# Nanobody mutations against a Bacillus transposase

The starting design was a 118-residue nanobody that sat against a Bacillus transposase, or possibly one domain of it, using CDR2, CDR3 and part of its framework. All structures and binding effects described here came from computation, not from measurement.

Target: MKNHTRNSKGQLLQTNKKWSHLKQKQSETVSNWLREAYIEKIKVHNRRVKPREHEDVLEKVMSKIYDREIWIPDYEVEKYYKGKINKWYNKHISLEEKNDKKEQI

Starting design: QVQLQESGGGLVQAGGSLRLSCAASAAIFSRYIMGWYRQAPGKERAAAAAADPGGHSRAADSVKGRFTISRDNAKNTVYLQMNSLKPEDTAVYYCAAHPPFSPLIDYWGQGTQVTVSS

Backbone model:
């Protein structure tokens, strides 16, 4: 039996794999899917994403992860996503402000 | 009170097949990721296969192509079809359920022994 499903304290987890264990290509791919889905929600609604909309982003990306057979627990993906959304939002708002200023004459 | 009920274990010759069943309550089945875990003697319990309510399934590399997980939503039952069994597959097999995005397993079955003789 090769796969471990316990943490160091003996608790049973879905798997012992963490985000940091992903290969760089895999982590970049999943990160891009998350960012693209998140930014799309912001553009559609023109506001910060609400809790149900976060769920939509995560469900969409987890479907892609499963289809590509990327071994990462869904709770690790959520943890990464939640740690990134403020950076992605602030960058989007900053770009929108620059675009508004460019359109002024 | 038992929330997950496994059945279908037994003794089988190498190369044979078994089908495990796990019945769950409707509340667990409709919202939970259902999976099969196994624990060989002297080893840690490990994931073998999982199926979400939306119909996506995953199998561990060691059993991929040989084990198939399926769901029967009408019966609130998940199945593990095990083909081309090997002595290395000898283990206690556990049904388990967890909500999406939970790091811990909420429910375990009692386990069913699968023994594959060479």
């Amino acid at each position: 039996m090769k796969n471990h499903t316990r943490n160091s304290k003996g608790q049973l987890l879905q798997t012992n794999k963490k985000w940091s264990h992903l290969k760089q290509k895999q982590s970049e791919t999943v990160s891009n899917w998350l960012r693209e889905a998140y930014i799309e929600k912001i553009k559609v609604h023109n506001r910060r994403v609400k809790p149900r909309e976060h769920e939509d982003v995560l469900e969409k990306v987890m479907s892609k992860i499963y289809d590509r057979e990327i071994w990462i627990p869904d709770y690790e993906v959520e943890k990464y996503y939640k740690g990134k959304i403020n950076k992605w939002y602030n960058k989007h708002i900053s770009l929108e402000e620059k675009n508004d200023k460019k359109e002024q004459i | 009170q038992v929330q997950l009920q496994e059945s279908g274990g037994g003794l089988v010759q190498a190369g044979g097949s078994l089908r495990l069943s796990c019945a769950a309550s409707a509340a667990i089945f409709s919202r939970y990721i259902m999976g099969w875990y196994r624990q060989a003697p002297g080893k840690e319990r490990a994931a073998a296969a999982a199926a979400d309510p939306g119909g996506h399934s995953r199998a561990a590399d060691s059993v991929k192509g040989r084990f198939t997980i399926s769901r029967d939503n009408a019966k609130n039952t998940v199945y593990l079809q095990m083909n081309s069994l090997k002595p290395e597959d000898t283990a206690v097999y556990y049904c388990a359920a967890h909500p999406p995005f939970s790091p811990l397993i909420d429910y375990w079955g009692q386990g069913t022994q699968v023994t594959v003789s060479s």

Numbering runs sequentially along each chain and follows no antibody scheme. In CDR3, Phe101 lay between two helical stretches of the target, while His98, Ser102 and Leu104 met the target's loop around Gln11 to Gln14. In CDR2, His56 and Arg58 flanked target Tyr66. From the framework, Glu44 reached target His4, Arg45 and Trp108 rested on target Leu12, and Lys64 formed a salt bridge with target Glu69. Each mutant was built on, and compared with, the best design up to that point, called the incumbent.

Mutant 1. Pro100Val/Phe101Asn changed adjacent CDR3 residues. Pro100 only grazed target Asp74, whereas Phe101 packed against target Leu58, Met62, Asp74 and Glu78 and hydrogen-bonded to Asp74 through its backbone. The mutant was predicted to bind far worse and had no reliable pose. A small amide would be a poor substitute for a ring lying against leucine and methionine, and removing a proline may loosen the loop, but the two effects could not be separated.

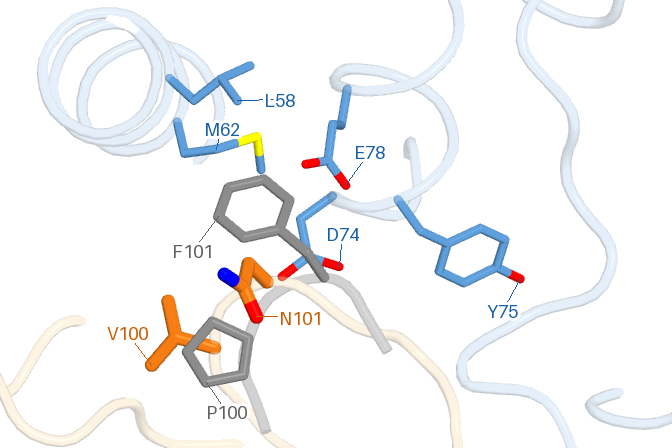
Pro100Val/Phe101Asn laid onto the incumbent's pose near target Leu58, Met62, Asp74 and Glu78, with old side chains gray, new ones orange and target residues blue. The close-ups each come from a single predicted structure, whose polar contacts are dashed; the discussion ignores those that don't recur across predictions.

Mutant 2. His56Arg replaced a CDR2 residue that hydrogen-bonded to target Ser63 and leaned on target Tyr66. The calculation favored it, and it became the incumbent. Arg56 kept both interactions and also packed against Ser63, probably because its longer chain could lie along the helix while still donating a hydrogen bond. Elsewhere, the binder's Arg45 reached target His4, Ala50 met target Trp71, and Arg58 gained a hydrogen bond to the backbone of target Ile70, although Lys64 lost its salt bridge.

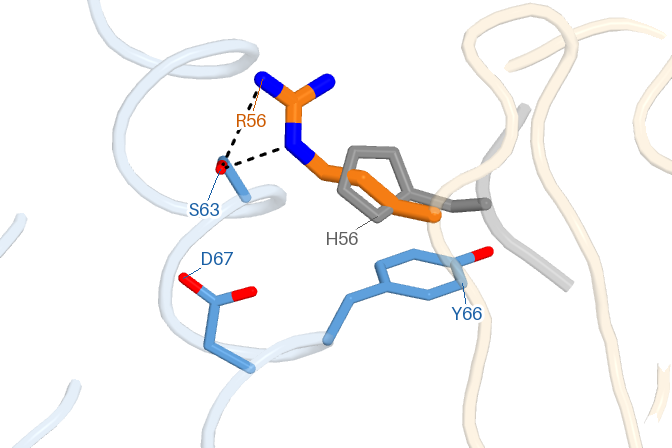
His56Arg beside target Ser63, Tyr66 and Asp67.

Mutant 3. Phe101Gln, on its own, altered the CDR3 side chain that lay against target Leu58, Met62, Asp74 and Glu78. The result was a large predicted loss, and the binder could not be placed with confidence. Glutamine has reasonable length but is polar and flexible, so it probably could not replace the ring's broad nonpolar face. Losing Phe101 was sufficient for a large loss even with Pro100 intact.

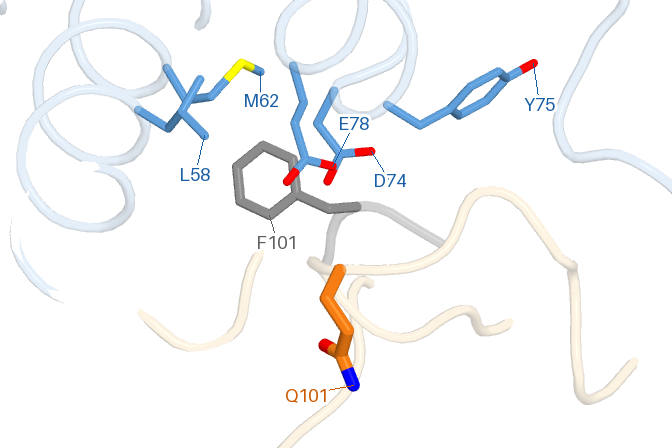
Phe101Gln laid onto the incumbent's pose, with target Leu58, Met62, Asp74, Tyr75 and Glu78.

Mutant 4. Phe101Tyr/Pro103Leu added a hydroxyl to the same ring and replaced a CDR3 proline that packed against target Tyr75 and shared a backbone hydrogen bond with target Gln14. The pair underperformed badly in silico, leaving no trustworthy pose. The hydroxyl may have been hard to accommodate, or leucine may have disturbed a loop shape that proline maintained. Neither mutation was tested alone.

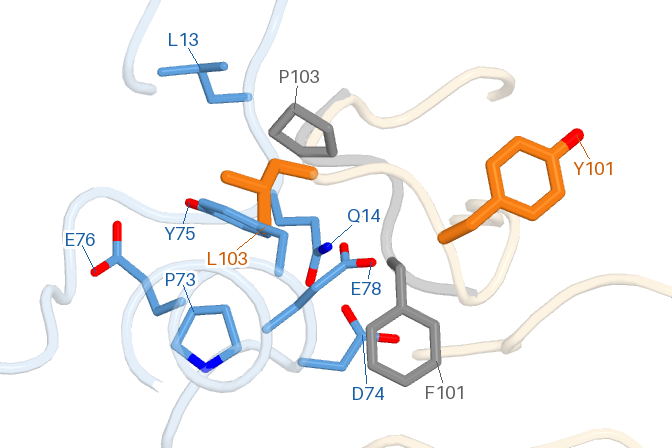
Phe101Tyr/Pro103Leu laid onto the incumbent's pose near target Gln14, Asp74, Tyr75 and Glu78.

Mutant 5. Arg56Ile put a branched hydrocarbon in place of the CDR2 arginine that hydrogen-bonded to target Ser63 and packed against Ser63 and Tyr66. The modelled interaction got weaker, and the pose was too uncertain to read contacts from. Isoleucine's side chain cannot form hydrogen bonds and has a shorter reach, which likely suited this partly polar helix surface less well.

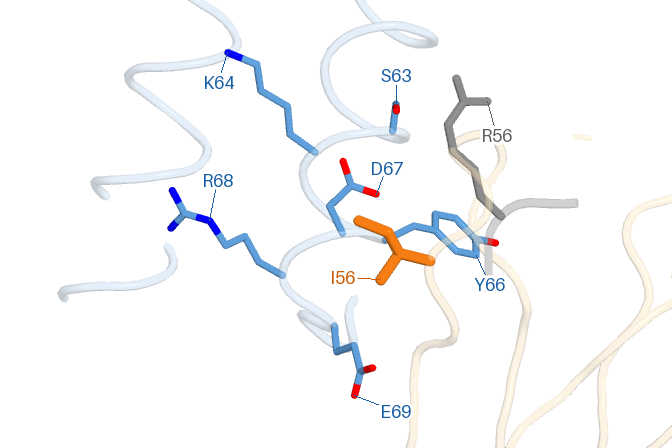
Arg56Ile laid onto the incumbent's pose, with target Ser63, Tyr66 and Asp67.

Mutant 6. Phe101Ile offered an aliphatic side chain to the patch of target Leu58, Met62, Asp74 and Glu78 that the phenyl ring covered. It was strongly disfavored by the calculation, with no dependable pose. Since both glutamine and isoleucine gave large predicted losses, hydrophobicity alone was apparently not enough. The size and flat shape of the ring probably mattered too.

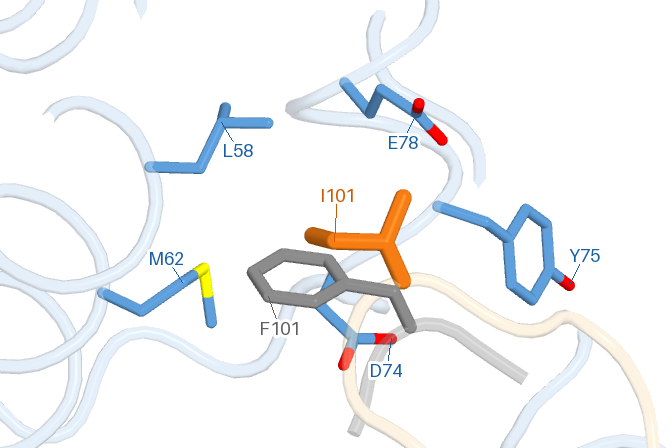
Phe101Ile among target Leu58, Met62, Asp74, Tyr75 and Glu78.

Mutant 7. Arg58Met removed the charge from a CDR2 residue that packed against target Tyr66 and Trp71 and hydrogen-bonded to the backbone of target Ile70 and Ile72. It produced a large predicted gain and took over as the incumbent. Met58 gave up those hydrogen bonds, stayed against both aromatic rings and also touched target Glu69. Target Trp71 now met the binder's Ala60 instead of Ala50. A flexible, nonpolar chain probably fitted against the rings without the cost of partly burying a charge, a cost that arginine's hydrogen bonds may not have repaid.

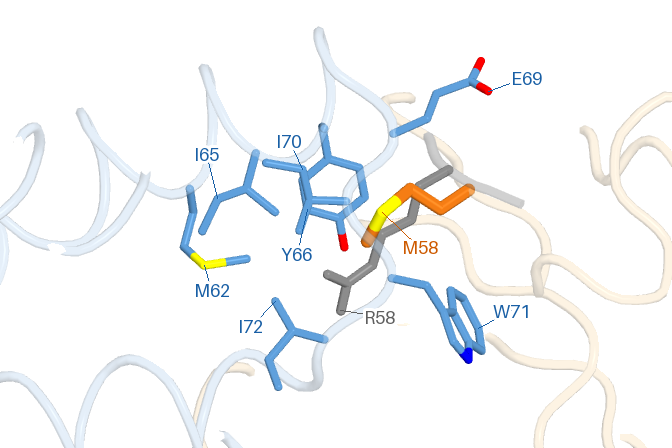
Arg58Met with target Tyr66, Glu69, Ile70, Trp71 and Ile72.

Mutant 8. Arg56Tyr replaced an arginine that, in the new incumbent, formed a salt bridge with target Glu59 in addition to its hydrogen bond to target Ser63 and its packing against Ser63 and Tyr66. Predicted binding was far worse. Tyr56 retained the packing but neither polar interaction. This suggested that covering the helix was insufficient, and that the position benefited from a donor able to reach a polar partner.

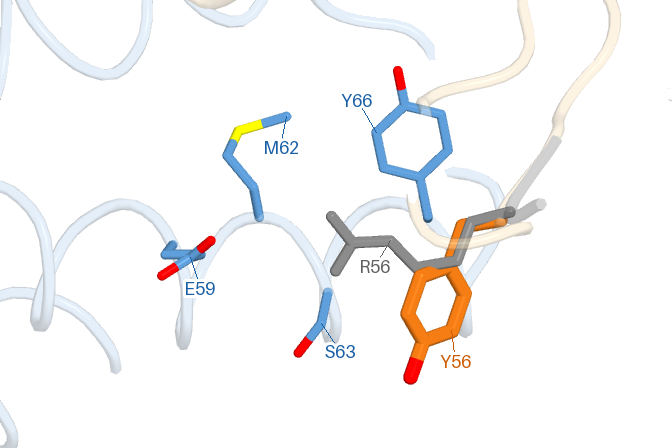
Arg56Tyr beside target Glu59, Ser63 and Tyr66.

Mutant 9. Leu104Glu introduced an acid at a CDR3 position that rested against target Asn7 and Gln11. The calculation found little difference, and the incumbent stayed. Glu104 packed against Asn7 and hydrogen-bonded to it, but no longer touched Gln11. Along this polar loop, the new hydrogen bond may have roughly offset the lost packing.

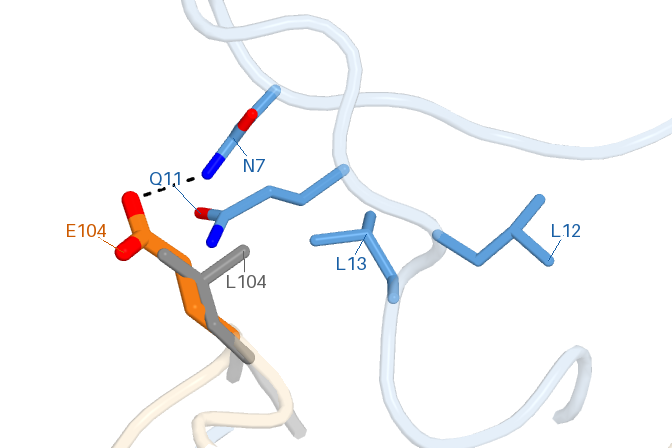
Leu104Glu near target Asn7, Gln11, Leu12 and Leu13.

Mutant 10. Arg56Pro placed a proline in CDR2, where arginine engaged target Glu59, Ser63 and Tyr66. The modelled interaction became much weaker. Pro56 touched only Tyr66, and the pose shifted. The binder's Ala50 regained target Trp71, but His98 and Ser102 in CDR3 lost their contacts with target Gln14. Proline lacked the polar reach of arginine and may also have distorted the backbone, which could explain effects so far from the mutation.

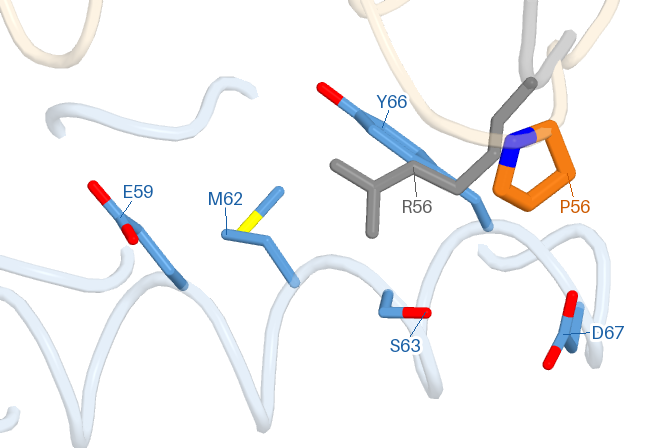
Arg56Pro with target Glu59, Ser63 and Tyr66.

Mutant 11. His98Arg/Leu104Glu changed both sides of CDR3. His98 packed against and hydrogen-bonded to target Gln14, and Leu104 lay against target Asn7 and Gln11. The mutant outperformed the incumbent in silico and replaced it, carrying both mutations forward. Arg98 formed a salt bridge with target Asp74 and packed against target Tyr75, while Glu104 lay on target Leu13. The hydrogen bonds from Arg56 to target Ser63 and from Ser102 to target Gln14 disappeared. Because Leu104Glu alone had been neutral, the gain probably came from Arg98 reaching the acidic helix, though some cooperation with Glu104 remained possible.

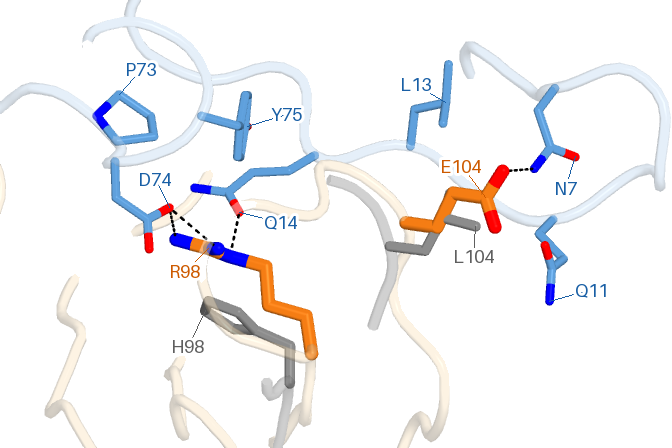
His98Arg/Leu104Glu with target Leu13, Gln14, Asp74 and Tyr75.

Mutant 12. Gly54Ser added a small side chain at a CDR2 position with no steady target contact. Predicted binding was essentially unchanged, so the mutation was not kept. Ser54 made no steady contact either, and the loop appeared able to do without glycine's extra flexibility.

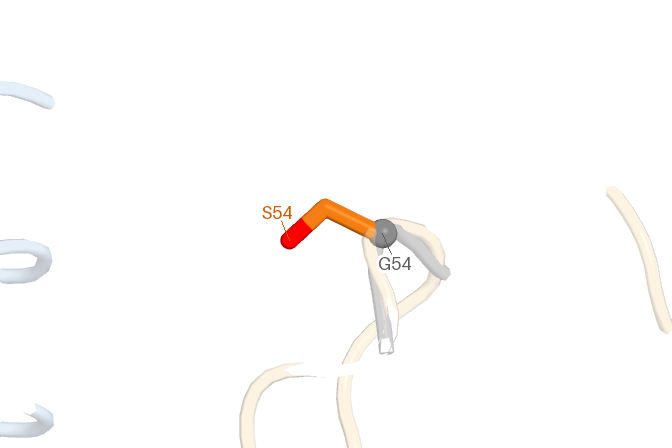
Gly54Ser, with no target residue close enough to draw.

Mutant 13. Pro99Arg replaced a CDR3 proline that sat next to Arg98 but did not consistently touch the target. The mutant was neither favored nor disfavored by the calculation and was set aside. The pose shifted, yet Arg99 found no lasting partner. Extra positive charge in this loop apparently offered little unless it reached an acidic group.

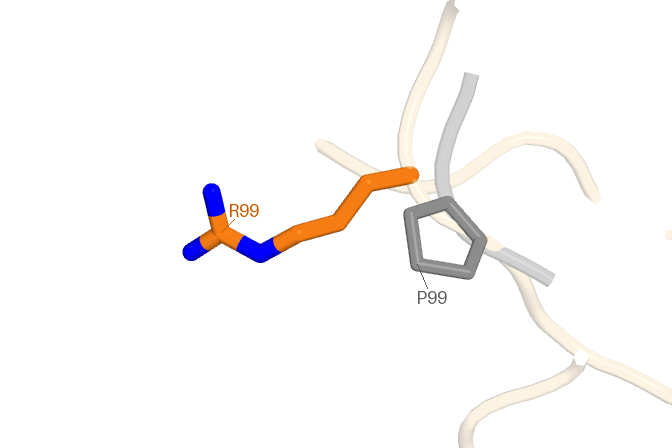
Pro99Arg, with no target residue within drawing range.

Mutant 14. Tyr32Asn shrank a CDR1 aromatic that had no persistent contact with the target. In silico it performed about as well as the incumbent, which was retained. Asn32 also stayed off the interface, so the ring presumably contributed little to the modelled interaction.

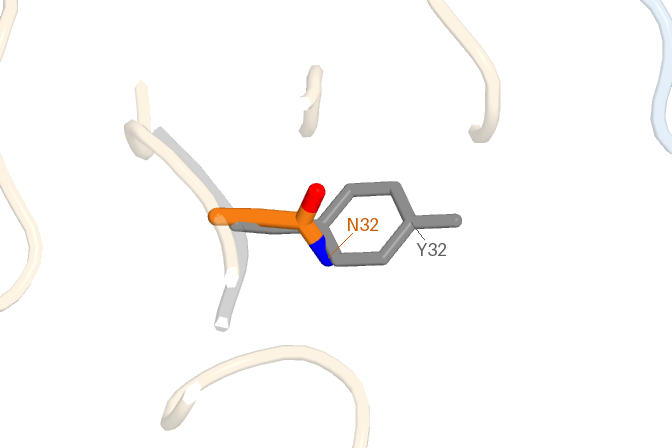
Tyr32Asn, shown without target residues because none was near enough.

Mutant 15. Arg31Thr removed a positive charge from CDR1, at another position lacking a steady partner on the target. There was no appreciable predicted gain or loss, and it was not carried forward. Thr31 likewise made no regular contact, consistent with this charge lying too far from the target to matter.

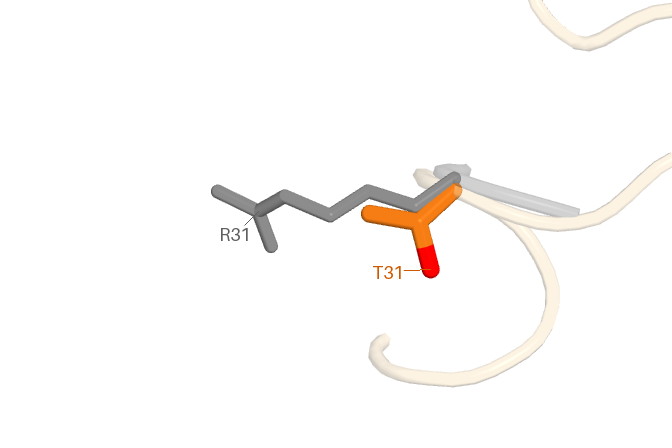
Arg31Thr with the old binder laid onto the new pose and no target residue close enough to draw.

Mutant 16. Asp52Trp greatly enlarged a CDR2 residue that packed against target Tyr66. It was predicted to bind worse. Trp52 both packed against and hydrogen-bonded to Tyr66, but the pose moved. The binder's Arg56 switched its salt bridge from target Glu59 to Asp67, Met58 picked up target Ile70, and framework Tyr37 lost its packing against target Gln14. The bulky indole may have pushed the binder into a poorer overall fit despite the added local contact.

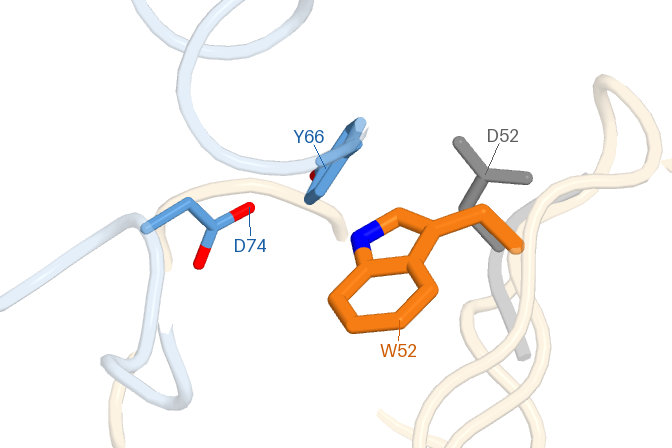
Asp52Trp near target Tyr66 and Asp74, with the old binder laid onto the new pose.

Mutant 17. Met58Ile/Arg98His replaced the methionine lying against target Tyr66 and Trp71 and reverted the arginine that engaged target Asp74 and Tyr75. The calculation disfavored it by a wide margin. His98 scarcely reached Asp74, so the salt bridge was gone. Ile58 kept both aromatic contacts and added target Glu69 and Ile70, and Arg56 recovered its hydrogen bond to target Ser63. Losing Arg98 likely explained part of the drop. The branched isoleucine may also have fitted poorly, although the contacts did not show this.

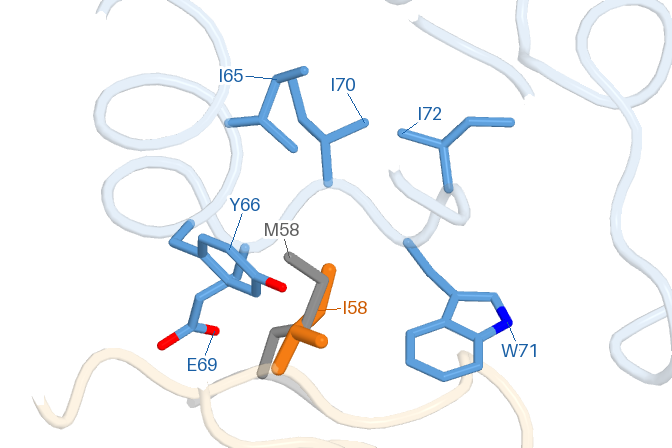
Position 58 of the mutant, showing Met58Ile with target Tyr66, Glu69, Ile70 and Trp71.

Mutant 18. Phe29Leu/Gly54Ser combined a CDR1 and a CDR2 mutation, both at positions without steady target contacts. The modelled interaction was about as strong as before, and the incumbent stood. Neither new residue engaged the target. The binder's Tyr37 lost its packing against target Gln14, with no evident cost.

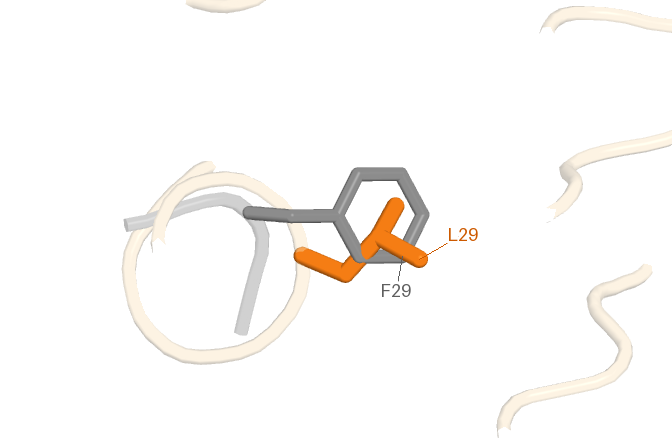
Phe29Leu with the old binder laid onto the new pose and no target residue near enough to show.

The best design overall was mutant 11, which carried His56Arg/Arg58Met/His98Arg/Leu104Glu relative to the start. It was predicted to bind far better than the starting design, and its interface was modelled with confidence.

Final design: QVQLQESGGGLVQAGGSLRLSCAASAAIFSRYIMGWYRQAPGKERAAAAAADPGGRSMAADSVKGRFTISRDNAKNTVYLQMNSLKPEDTAVYYCAARPPFSPEIDYWGQGTQVTVSS

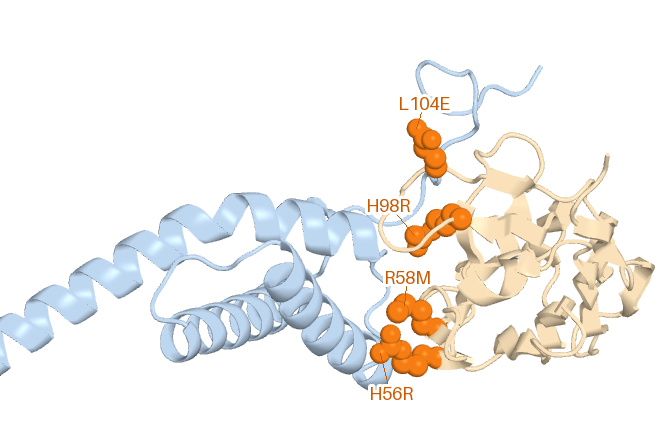
The whole final complex, with the target pale blue, the binder pale orange and the side chains that differ from the start shown as orange spheres.

Against this target, the predictions favored two nonpolar anchors, each accompanied by an arginine reaching an acidic helix residue. In CDR3, these were Phe101 against target Leu58 and Met62, and Arg98 against target Asp74 and Tyr75. In CDR2, they were the flexible, uncharged Met58 against target Tyr66 and Trp71, and Arg56 reaching target Glu59. Around them, the binder's Asp52 met target Tyr66, Pro103 met target Gln14 and Tyr75, and the framework contributed Tyr37, Ala47, Ala60, Lys64 and Trp108.

The predictions disfavored every mutant that replaced Phe101, as well as isoleucine, tyrosine or proline at binder position 56 and the bulk of tryptophan at 52. Position 104 accepted leucine or glutamate, and the mutations tried at 29, 31, 32, 54 and 99 made little difference. Extra contacts alone were a poor guide: the computed gains came with side chains whose reach and chemistry appeared to match the target surface they faced.